# Antibody replacements against a Rhodococcus DUF3168 protein

The surface covered by this antibody Fv ran along a helix of the target, into the loop that followed, and across neighboring loops and a second helix. The target was a DUF3168 domain-containing protein from an unclassified Rhodococcus, possibly one domain of the full protein.

Target: MTFPDVLALLCESMTAELGVRTVTDLPPDFTPPIIQVVTIDDIPRDKPFNGRHLRTTVSVDVLYFGLKSGPDPLADLRALAERGSDWLNNWRADGIVVDERTRPVRRPDYNPKVLRYGGVVDFLCKPL

Starting Fv: VH: QVQLKQSDAELVKPGASVKISCKASGYTFTDAVYHWVKQKPEQGLDWIGYIDSEGGDIKYNEKFKDKVTLTADKSSSTASMHLNSLTSEDSAVYFCKRVHLGEQYWGQGTTLTVSS VL: DILMTQSHKFMSTSVGDRVSITCKASQDVHNNLAWYQQKPGRSPKVLIYSASSRDTGVPDRFTGSGSGTDFTLTISNVQSEDLTDYFCQQLYRSPFTFGVGTKLELK

Folding the sequences together gives this model.
Amino acid sequence: MTFPDVLALLCESMTAELGVRTVTDLPPDFTPPIIQVVTIDDIPRDKPFNGRHLRTTVSVDVLYFGLKSGPDPLADLRALAERGSDWLNNWRADGIVVDERTRPVRRPDYNPKVLRYGGVVDFLCKPL
Amino acid sequence: QVQLKQSDAELVKPGASVKISCKASGYTFTDAVYHWVKQKPEQGLDWIGYIDSEGGDIKYNEKFKDKVTLTADKSSSTASMHLNSLTSEDSAVYFCKRVHLGEQYWGQGTTLTVSS
Amino acid sequence: DILMTQSHKFMSTSVGDRVSITCKASQDVHNNLAWYQQKPGRSPKVLIYSASSRDTGVPDRFTGSGSGTDFTLTISNVQSEDLTDYFCQQLYRSPFTFGVGTKLELK
């Protein structure tokens, strides 16, 4: 029995269904819009049984990137982030319970041409 | 309005190669994921794979991995599917589908006939 | 690969009736299921996504239900334009497989 690979499942499903490229690592020359999923923590929730944990929480920062271009780029980014949050809240996967910790909010980027939103999602995982 | 226009029907000989294109109208080609689907007469649909509009994220159904190559060309607003070593089993209607923020738009389909 | 089974290739009904089309997945796909309508010579059109959510502009007579492995598309008050083909597709894990389809015919 092994824990599900949350990020691999998430990136594939989100790219295919939402139609926005979703990655763990930003390409060096990425072009927004893009979604990055970053593991913040992976925390055991139980005492080990036979030397193995049976419950963990994987906390993921979900980052939505947009360009400062077009007639209303902040509205476009907010729409992306809202659709991403809605999609995550309805996403179901084996051995995973989704618990949105924070709604996506504006997160400034050092690159002034890039707009960014971010939210934290907890994935409560059990072995398959 | 967003429209997807696929290339015209093709009649080709076994062993040849063909490229089926899917061109987006307007400025909406980018920021999307393009799926390809095969449909033979009186059969269901087979999912072939997807490619993002920048061409950096490609996923193939293993069944088609050696048959199909997907590409995307941002400058021409075109997603393309290359099929090699054609046989009669490749005769089908091929669809592209654009997905963006969960919304789907389908091309009109391209009929491929492989005949000696 | 996840096999999607539509047990009835053909179903007969009458205008005004209620009909239910079924789709079964070979493993749990949770709510990651879409329903499509396809008219002869046309491309598929999505009716239902996420098992039960109607796409924009889809009439209220189309209802998706189920989760896990067993899914149903119900058409209430069948109209003549509804007498065509319907496919399910799982979107949980690639390859994103389709059912073989169910053709709805006039009784």
């Amino acid at each position: 029995m092994t824990f599900p690979d949350v990020l691999a499942l998430l990136c594939e499903s989100m790219t295919a269904e939402l139609g926005v490229r979703t990655v763990t690592d930003l390409p060096p020359d990425f072009t927004p819009p893009i979604i990055q999923v970053v593991t913040i923590d992976d925390i055991p929730r139980d005492k080990p049984f036979n030397g193995r944990h049976l419950r963990t929480t994987v906390s993921v920062d979900v980052l939505y990137f947009g360009l400062k271009s077009g007639p209303d780029p902040l509205a476009d980014l907010r729409a992306l982030a809202e659709r991403g949050s809605d999609w995550l809240n309805n996403w179901r996967a084996d051995g995973i319970v989704v618990d949105e910790r924070t709604r996506p909010v504006r997160r400034p980027d050092y690159n002034p041409k890039v707009l960014r939103y971010g939210g934290v999602v907890d994935f409560l995982c059990k072995p398959l | 309005q967003v429209q997807l226009k696929q290339s015209d029907a093709e009649l080709v000989k076994p062993g040849a190669s063909v490229k089926i294109s899917c061109k987006a109208s307007g400025y909406t080609f980018t920021d999307a994921v393009y799926h390809w689907v095969k449909q033979k007469p009186e059969q269901g649909l087979d999912w072939i794979g997807y490619i993002d509009s920048e061409g950096g994220d490609i996923k193939y159904n293993e069944k088609f991995k050696d048959k199909v190559t997907l590409t995307a060309d941002k400058s021409s607003s075109t997603a393309s599917m290359h099929l090699n070593s054609l046989t009669s089993e490749d005769s089908a209607v091929y669809f592209c589908k654009r997905v963006h923020l969960g919304e789907q738009y389908w091309g009109q389909g391209t009929t491929l006939t492989v005949s000696s | 690969d996840i096999l999607m089974t539509q047990s009835h290739k053909f179903m007969s009904t009458s205008v005004g009736d209620r009909v239910s089309i079924t789709c079964k997945a070979s493993q749990d796909v949770h709510n990651n299921l879409a329903w499509y309508q396809q008219k002869p010579g046309r491309s598929p059109k999505v009716l239902i996504y996420s098992a039960s959510s109607r796409d924009t502009g889809v009439p209220d007579r189309f209802t998706g239900s189920g989760s896990g492995t067993d899914f149903t598309l119900t058409i209430s008050n069948v109209q003549s334009e509804d007498l065509t083909d319907y496919f399910c597709q799982q979107l949980y894990r690639s390859p994103f497989t389709f059912g073989v389809g169910t053709k709805l015919e006039l009784k």

All structures and effects on binding were computed, and none was tested experimentally. Numbering ran sequentially along each chain. Each candidate carried one replacement and was compared with the baseline, the best design up to that point.

## VH His35→Phe

VH His35→Phe ranked far worse than the starting design. In CDR-H1, histidine had both packed on target Ala16 and hydrogen-bonded to its backbone. Phenylalanine kept the packing but lacked a nitrogen for the bond, and the VH Gly56 and Leu101 backbones also lost bonds to the target. The site probably needed a polar ring, and histidine stayed.

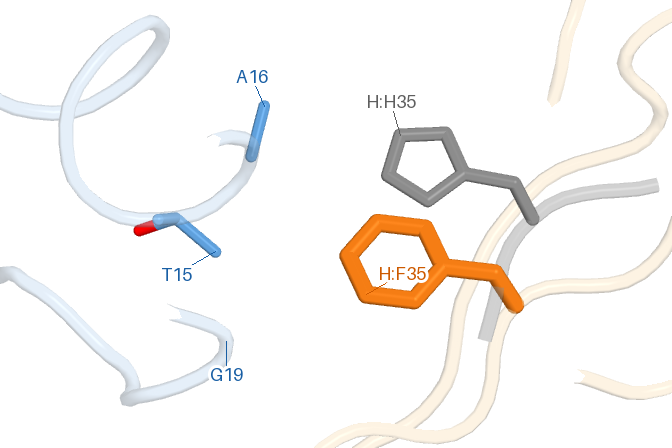
VH His35→Phe near target Thr15, Ala16 and Gly19, with the old side chain gray, the new one orange and target residues blue. These views use one predicted model apiece and draw its polar contacts as dashes; the discussion ignores those that don't recur across predictions.

## VH Asp31→Glu

By the score, VH Asp31→Glu was about level with the baseline. Aspartate in CDR-H1 had rested on target Pro33, and the longer glutamate reached Pro32 as well. Prolines offered the acid no charged partner, so the extra reach apparently mattered little. It was not adopted.

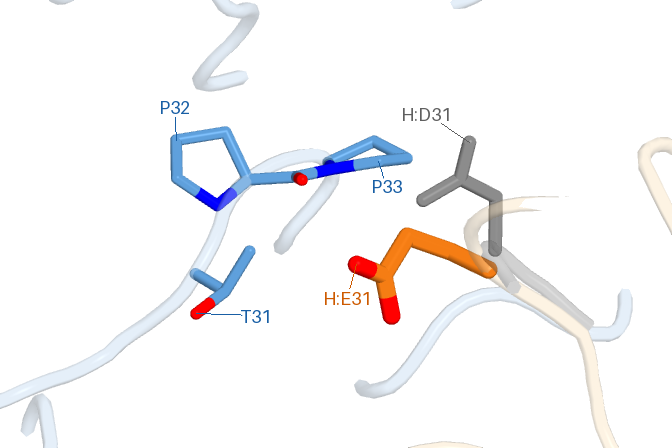
VH Asp31→Glu beside target Thr31, Pro32 and Pro33.

## VH Tyr50→Val

VH Tyr50→Val was computed to be strongly unfavorable and was dropped. The CDR-H2 tyrosine had lain against Thr15 and Ala16 of the target helix. With valine, the complex could not be modeled reliably, so its contacts were unknown. A short, branched side chain plausibly could not cover the same surface.

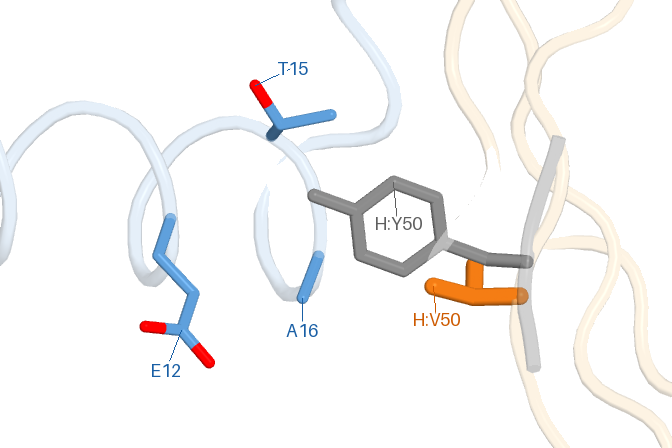
VH Tyr50→Val with target Glu12, Thr15 and Ala16.

## VH Leu101→Phe

Replacing VH Leu101 with Phe gave an inferior score. This CDR-H3 leucine had packed on target Leu80 and Arg83, while its backbone bonded to Leu18 and Arg83. Phenylalanine preserved those bonds and the Leu80 contact, but leaned on target Val20 instead of Arg83. The flat ring seemed a poorer fit, and leucine remained.

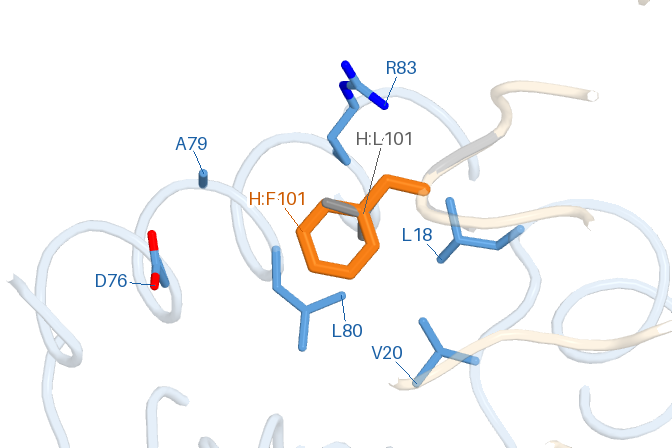
VH Leu101→Phe among target Leu18, Val20, Leu80 and Arg83.

## VL Ser94→Arg

VL Ser94→Arg ranked about the same, leaving the baseline unchanged. In CDR-L3, serine's hydrogen bond to target Glu12 gave way to packing and a salt bridge. However, VH Lys59 lost its own bridge to Glu12, and VH Leu101 came away from target Arg83. Arginine appeared merely to take over a charge pairing that was already present.

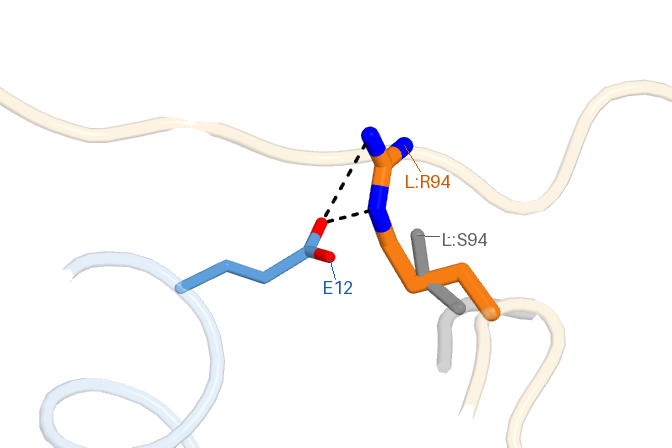
VL Ser94→Arg facing target Glu12.

## VL Asp28→Tyr

The candidate with VL Asp28→Tyr ranked worse and was set aside. The CDR-L1 aspartate had sat near the like-charged target Asp94. Tyrosine removed that repulsion and packed on Asp94, but VL His30 lost its hydrogen bond to the Asp94 side chain. That loss may have outweighed the relief.

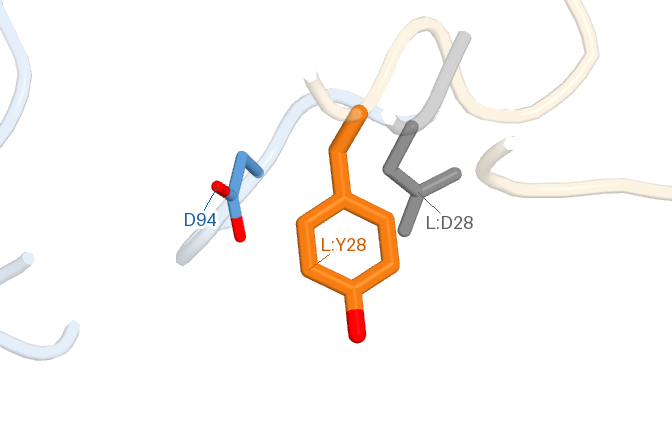
VL Asp28→Tyr next to target Asp94.

## VH Ala32→Val

VH Ala32→Val was computed to be unfavorable, so alanine stayed. Both side chains only grazed target Gly19, but with valine, VH Leu101 no longer packed on target Arg83. Extra bulk in CDR-H1 may have nudged CDR-H3 without adding useful contact.

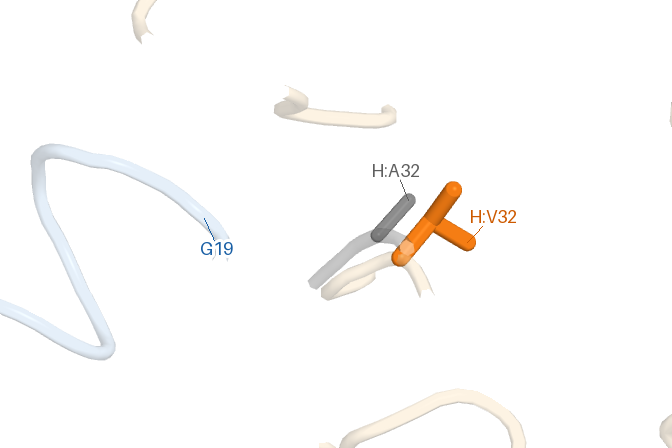
VH Ala32→Val near target Gly19.

## VH Leu101→Thr

A much lower rank followed VH Leu101→Thr, which was discarded. The backbone bonds to target Leu18 and Arg83 survived, but packing on Leu80 and Arg83 disappeared. Threonine was probably too short and polar for this spot, and the backbone alone could not compensate.

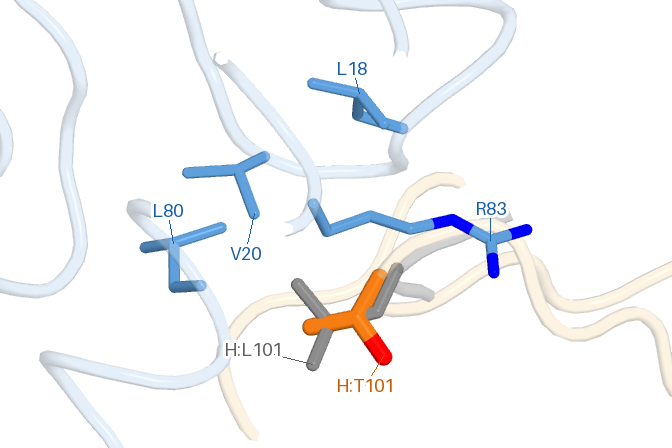
VH Leu101→Thr with target Leu18, Val20, Leu80 and Arg83.

## VH Ala32→Met

VH Ala32→Met was far inferior by the score and was not kept. Like alanine, methionine hardly met target Gly19, yet the surrounding contacts shifted. VH Val33 gained a backbone bond to Gly19, and VH Asp52 a salt bridge to target Arg21. Meanwhile, VH Gly56 and Gly102 lost backbone bonds, and VH Leu101 lost its packing on target Arg83. Together with valine, this suggested little room for growth here.

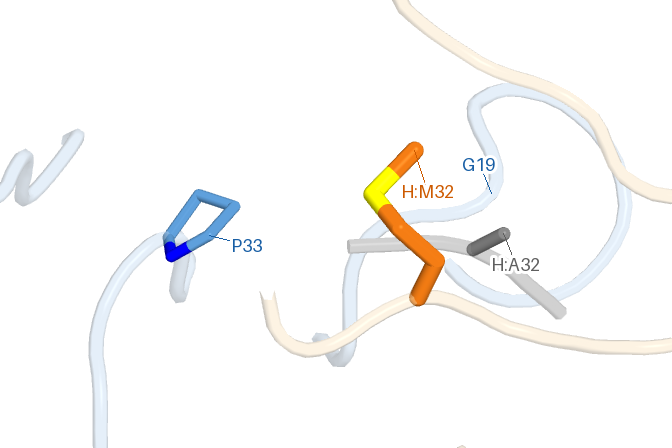
VH Ala32→Met near target Gly19 and Pro33.

## VH Asp52→Glu

Lengthening VH Asp52 to Glu ranked worse. Aspartate in CDR-H2 had packed on target Arg21, and glutamate added a salt bridge, while VH Glu54 gained a hydrogen bond to target Thr31. But the VH Gly56 backbone let go of Arg21. An exposed charge pair was perhaps worth less than that bond, and aspartate was retained.

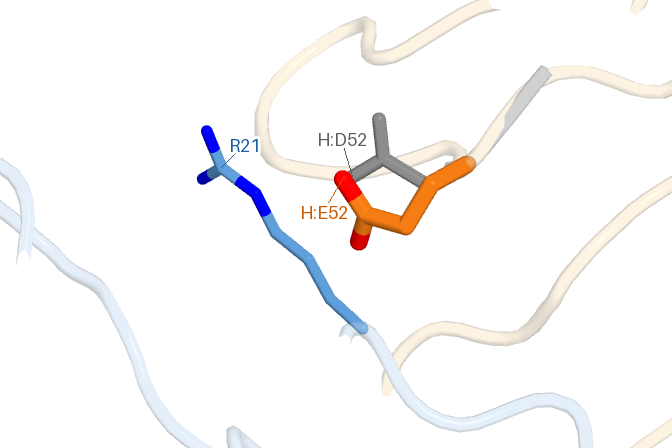
VH Asp52→Glu beside target Arg21.

## VH Leu101→Asp

VH Leu101→Asp was computed to be highly unfavorable and was abandoned. Leucine had nestled against target Leu80 and Arg83, whereas aspartate yielded no trustworthy model of the complex. Despite the nearby arginine, a short, charged group was likely costly among these hydrophobic surfaces.

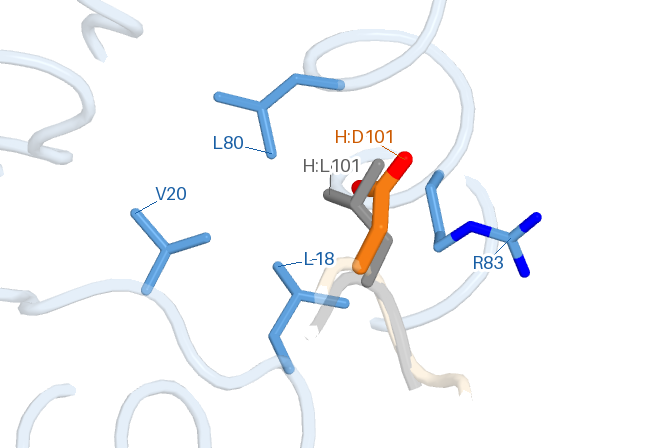
VH Leu101→Asp amid target Leu18, Val20, Leu80 and Arg83.

## VH Leu101→Gln

With VH Leu101→Gln, the candidate ranked far worse, and leucine again stayed. Glutamine held the backbone bonds and reached target Leu80, but did not pack on Arg83, and its amide found no partner on the target. Across these variants, the site seemed to require both leucine's shape and its nonpolar character.

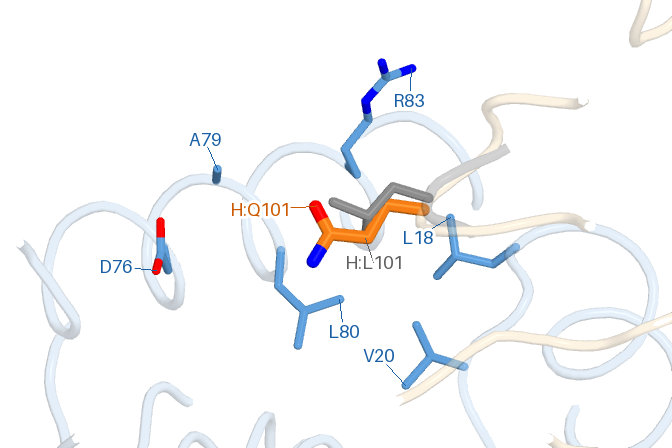
VH Leu101→Gln with target Leu18, Val20, Leu80 and Arg83.

## VH His100→Tyr

VH His100→Tyr ranked better and became the baseline. The CDR-H3 histidine had only brushed target Leu18 and Gly19, whereas tyrosine packed on Val20 and Pro33. Aromatic rings often sit well against proline, and the longer side chain probably covered nonpolar surface that histidine had missed.

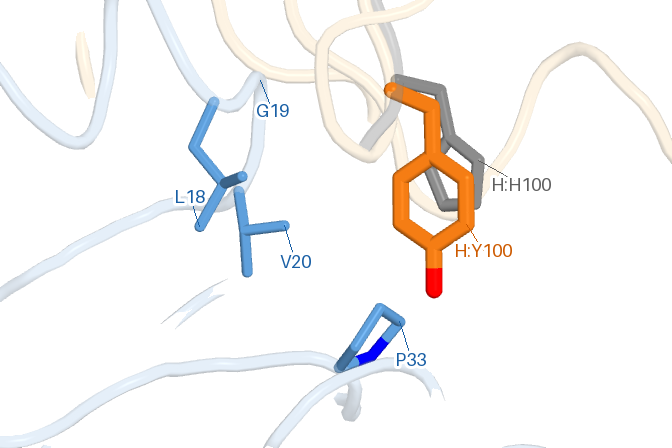
VH His100→Tyr among target Leu18, Gly19, Val20 and Pro33.

## VH Gly102→Gln

Added to the Tyr100 baseline, VH Gly102→Gln was computed to be favorable and was carried forward. Glycine in CDR-H3 had offered only a backbone bond to target Leu18. Glutamine kept it, packed on target Leu18 and Trp87, and hydrogen-bonded to Arg83. Farther away, VL Arg93 gained contact with target Leu9. The new side chain apparently filled unused space without disturbing the backbone pairing.

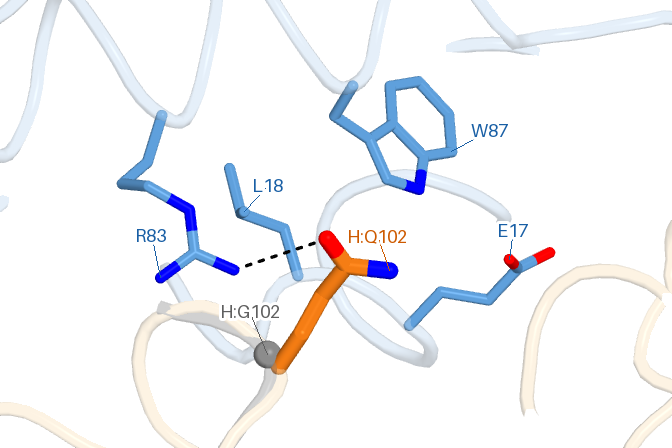
VH Gly102→Gln with target Glu17, Leu18, Arg83 and Trp87.

## VH Asp31→Asn

On the baseline carrying Tyr100 and Gln102, VH Asp31→Asn was superior by the score and joined them. Asparagine maintained aspartate's packing on target Pro33 and added a hydrogen bond to the Thr31 backbone, while VH Thr30 also settled against Pro33. An amide can donate a hydrogen bond, which ionized aspartate and glutamate cannot, and this may explain the gain.

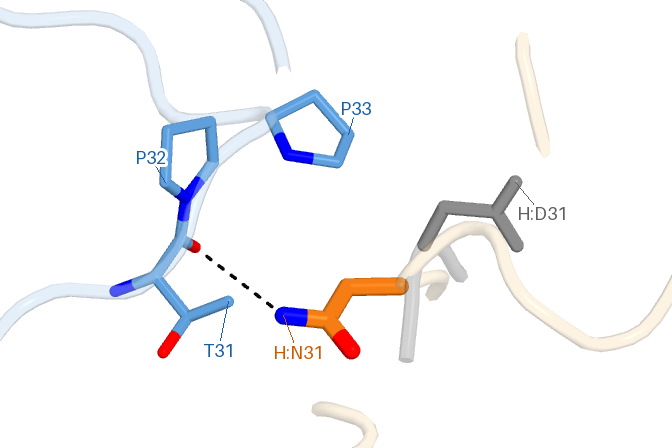
VH Asp31→Asn beside target Thr31, Pro32 and Pro33.

## VH Tyr100→Val

VH Tyr100→Val ranked worse than the baseline, so tyrosine remained. Valine gave up the packing on target Val20 and Pro33 and scarcely reached Leu18. VH Phe29 and Asn31 made new contacts with Pro33, but VH Thr30 lost Pro33 and VH Leu101 lost Leu18. As with histidine, the side chain seemed too short to span the patch.

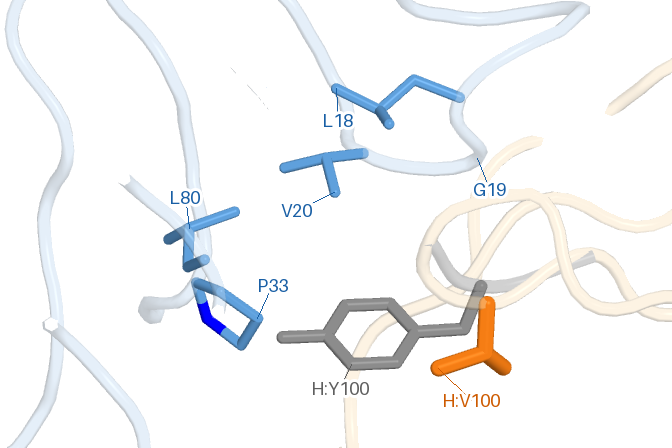
VH Tyr100→Val with target Leu18, Val20, Pro33 and Leu80.

## The resulting design

The best design combined VH His100→Tyr, Gly102→Gln and Asp31→Asn. It ranked far better than the start, and its interface was predicted with confidence. In this model, VH Gln102 still packed on target Leu18 and Trp87, although its bond to Arg83 was absent.

Final Fv: VH: QVQLKQSDAELVKPGASVKISCKASGYTFTNAVYHWVKQKPEQGLDWIGYIDSEGGDIKYNEKFKDKVTLTADKSSSTASMHLNSLTSEDSAVYFCKRVYLQEQYWGQGTTLTVSS VL: DILMTQSHKFMSTSVGDRVSITCKASQDVHNNLAWYQQKPGRSPKVLIYSASSRDTGVPDRFTGSGSGTDFTLTISNVQSEDLTDYFCQQLYRSPFTFGVGTKLELK

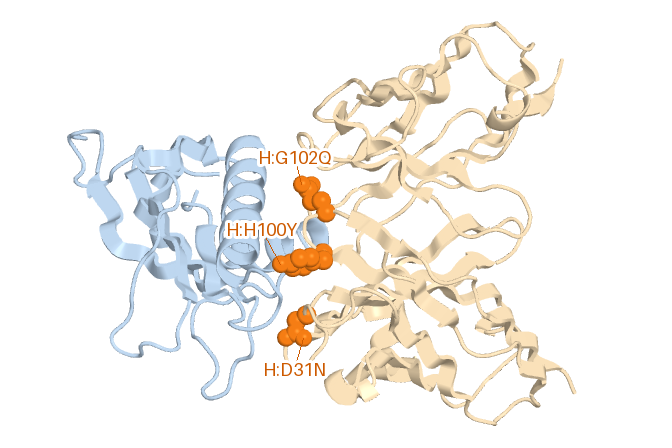
The final complex, with the target pale blue, the binder pale orange and side chains that differ from the start as orange spheres.

## What the predictions favored for this target

CDR-H3 carried the center of the modeled interface. The predictions favored a long aromatic side chain at VH 100 over target Val20 and Pro33, leucine at VH 101 against Leu80 and Arg83, and glutamine at VH 102 against Leu18 and Trp87. Along the target helix, they preferred hydrogen-bonding VH His35 and broad VH Tyr50, and near the Thr31 backbone, a neutral amide at VH 31.

VH Lys59 and VL Ser94 already served target Glu12, while VL His30, Asn31, Asn32 and Tyr92 held the stretch from target Asn90 to Asp94. The predictions argued against enlarging VH Ala32, putting polar or aromatic residues at VH 101, and gaining a salt bridge or relieving a repulsion at the expense of an existing hydrogen bond.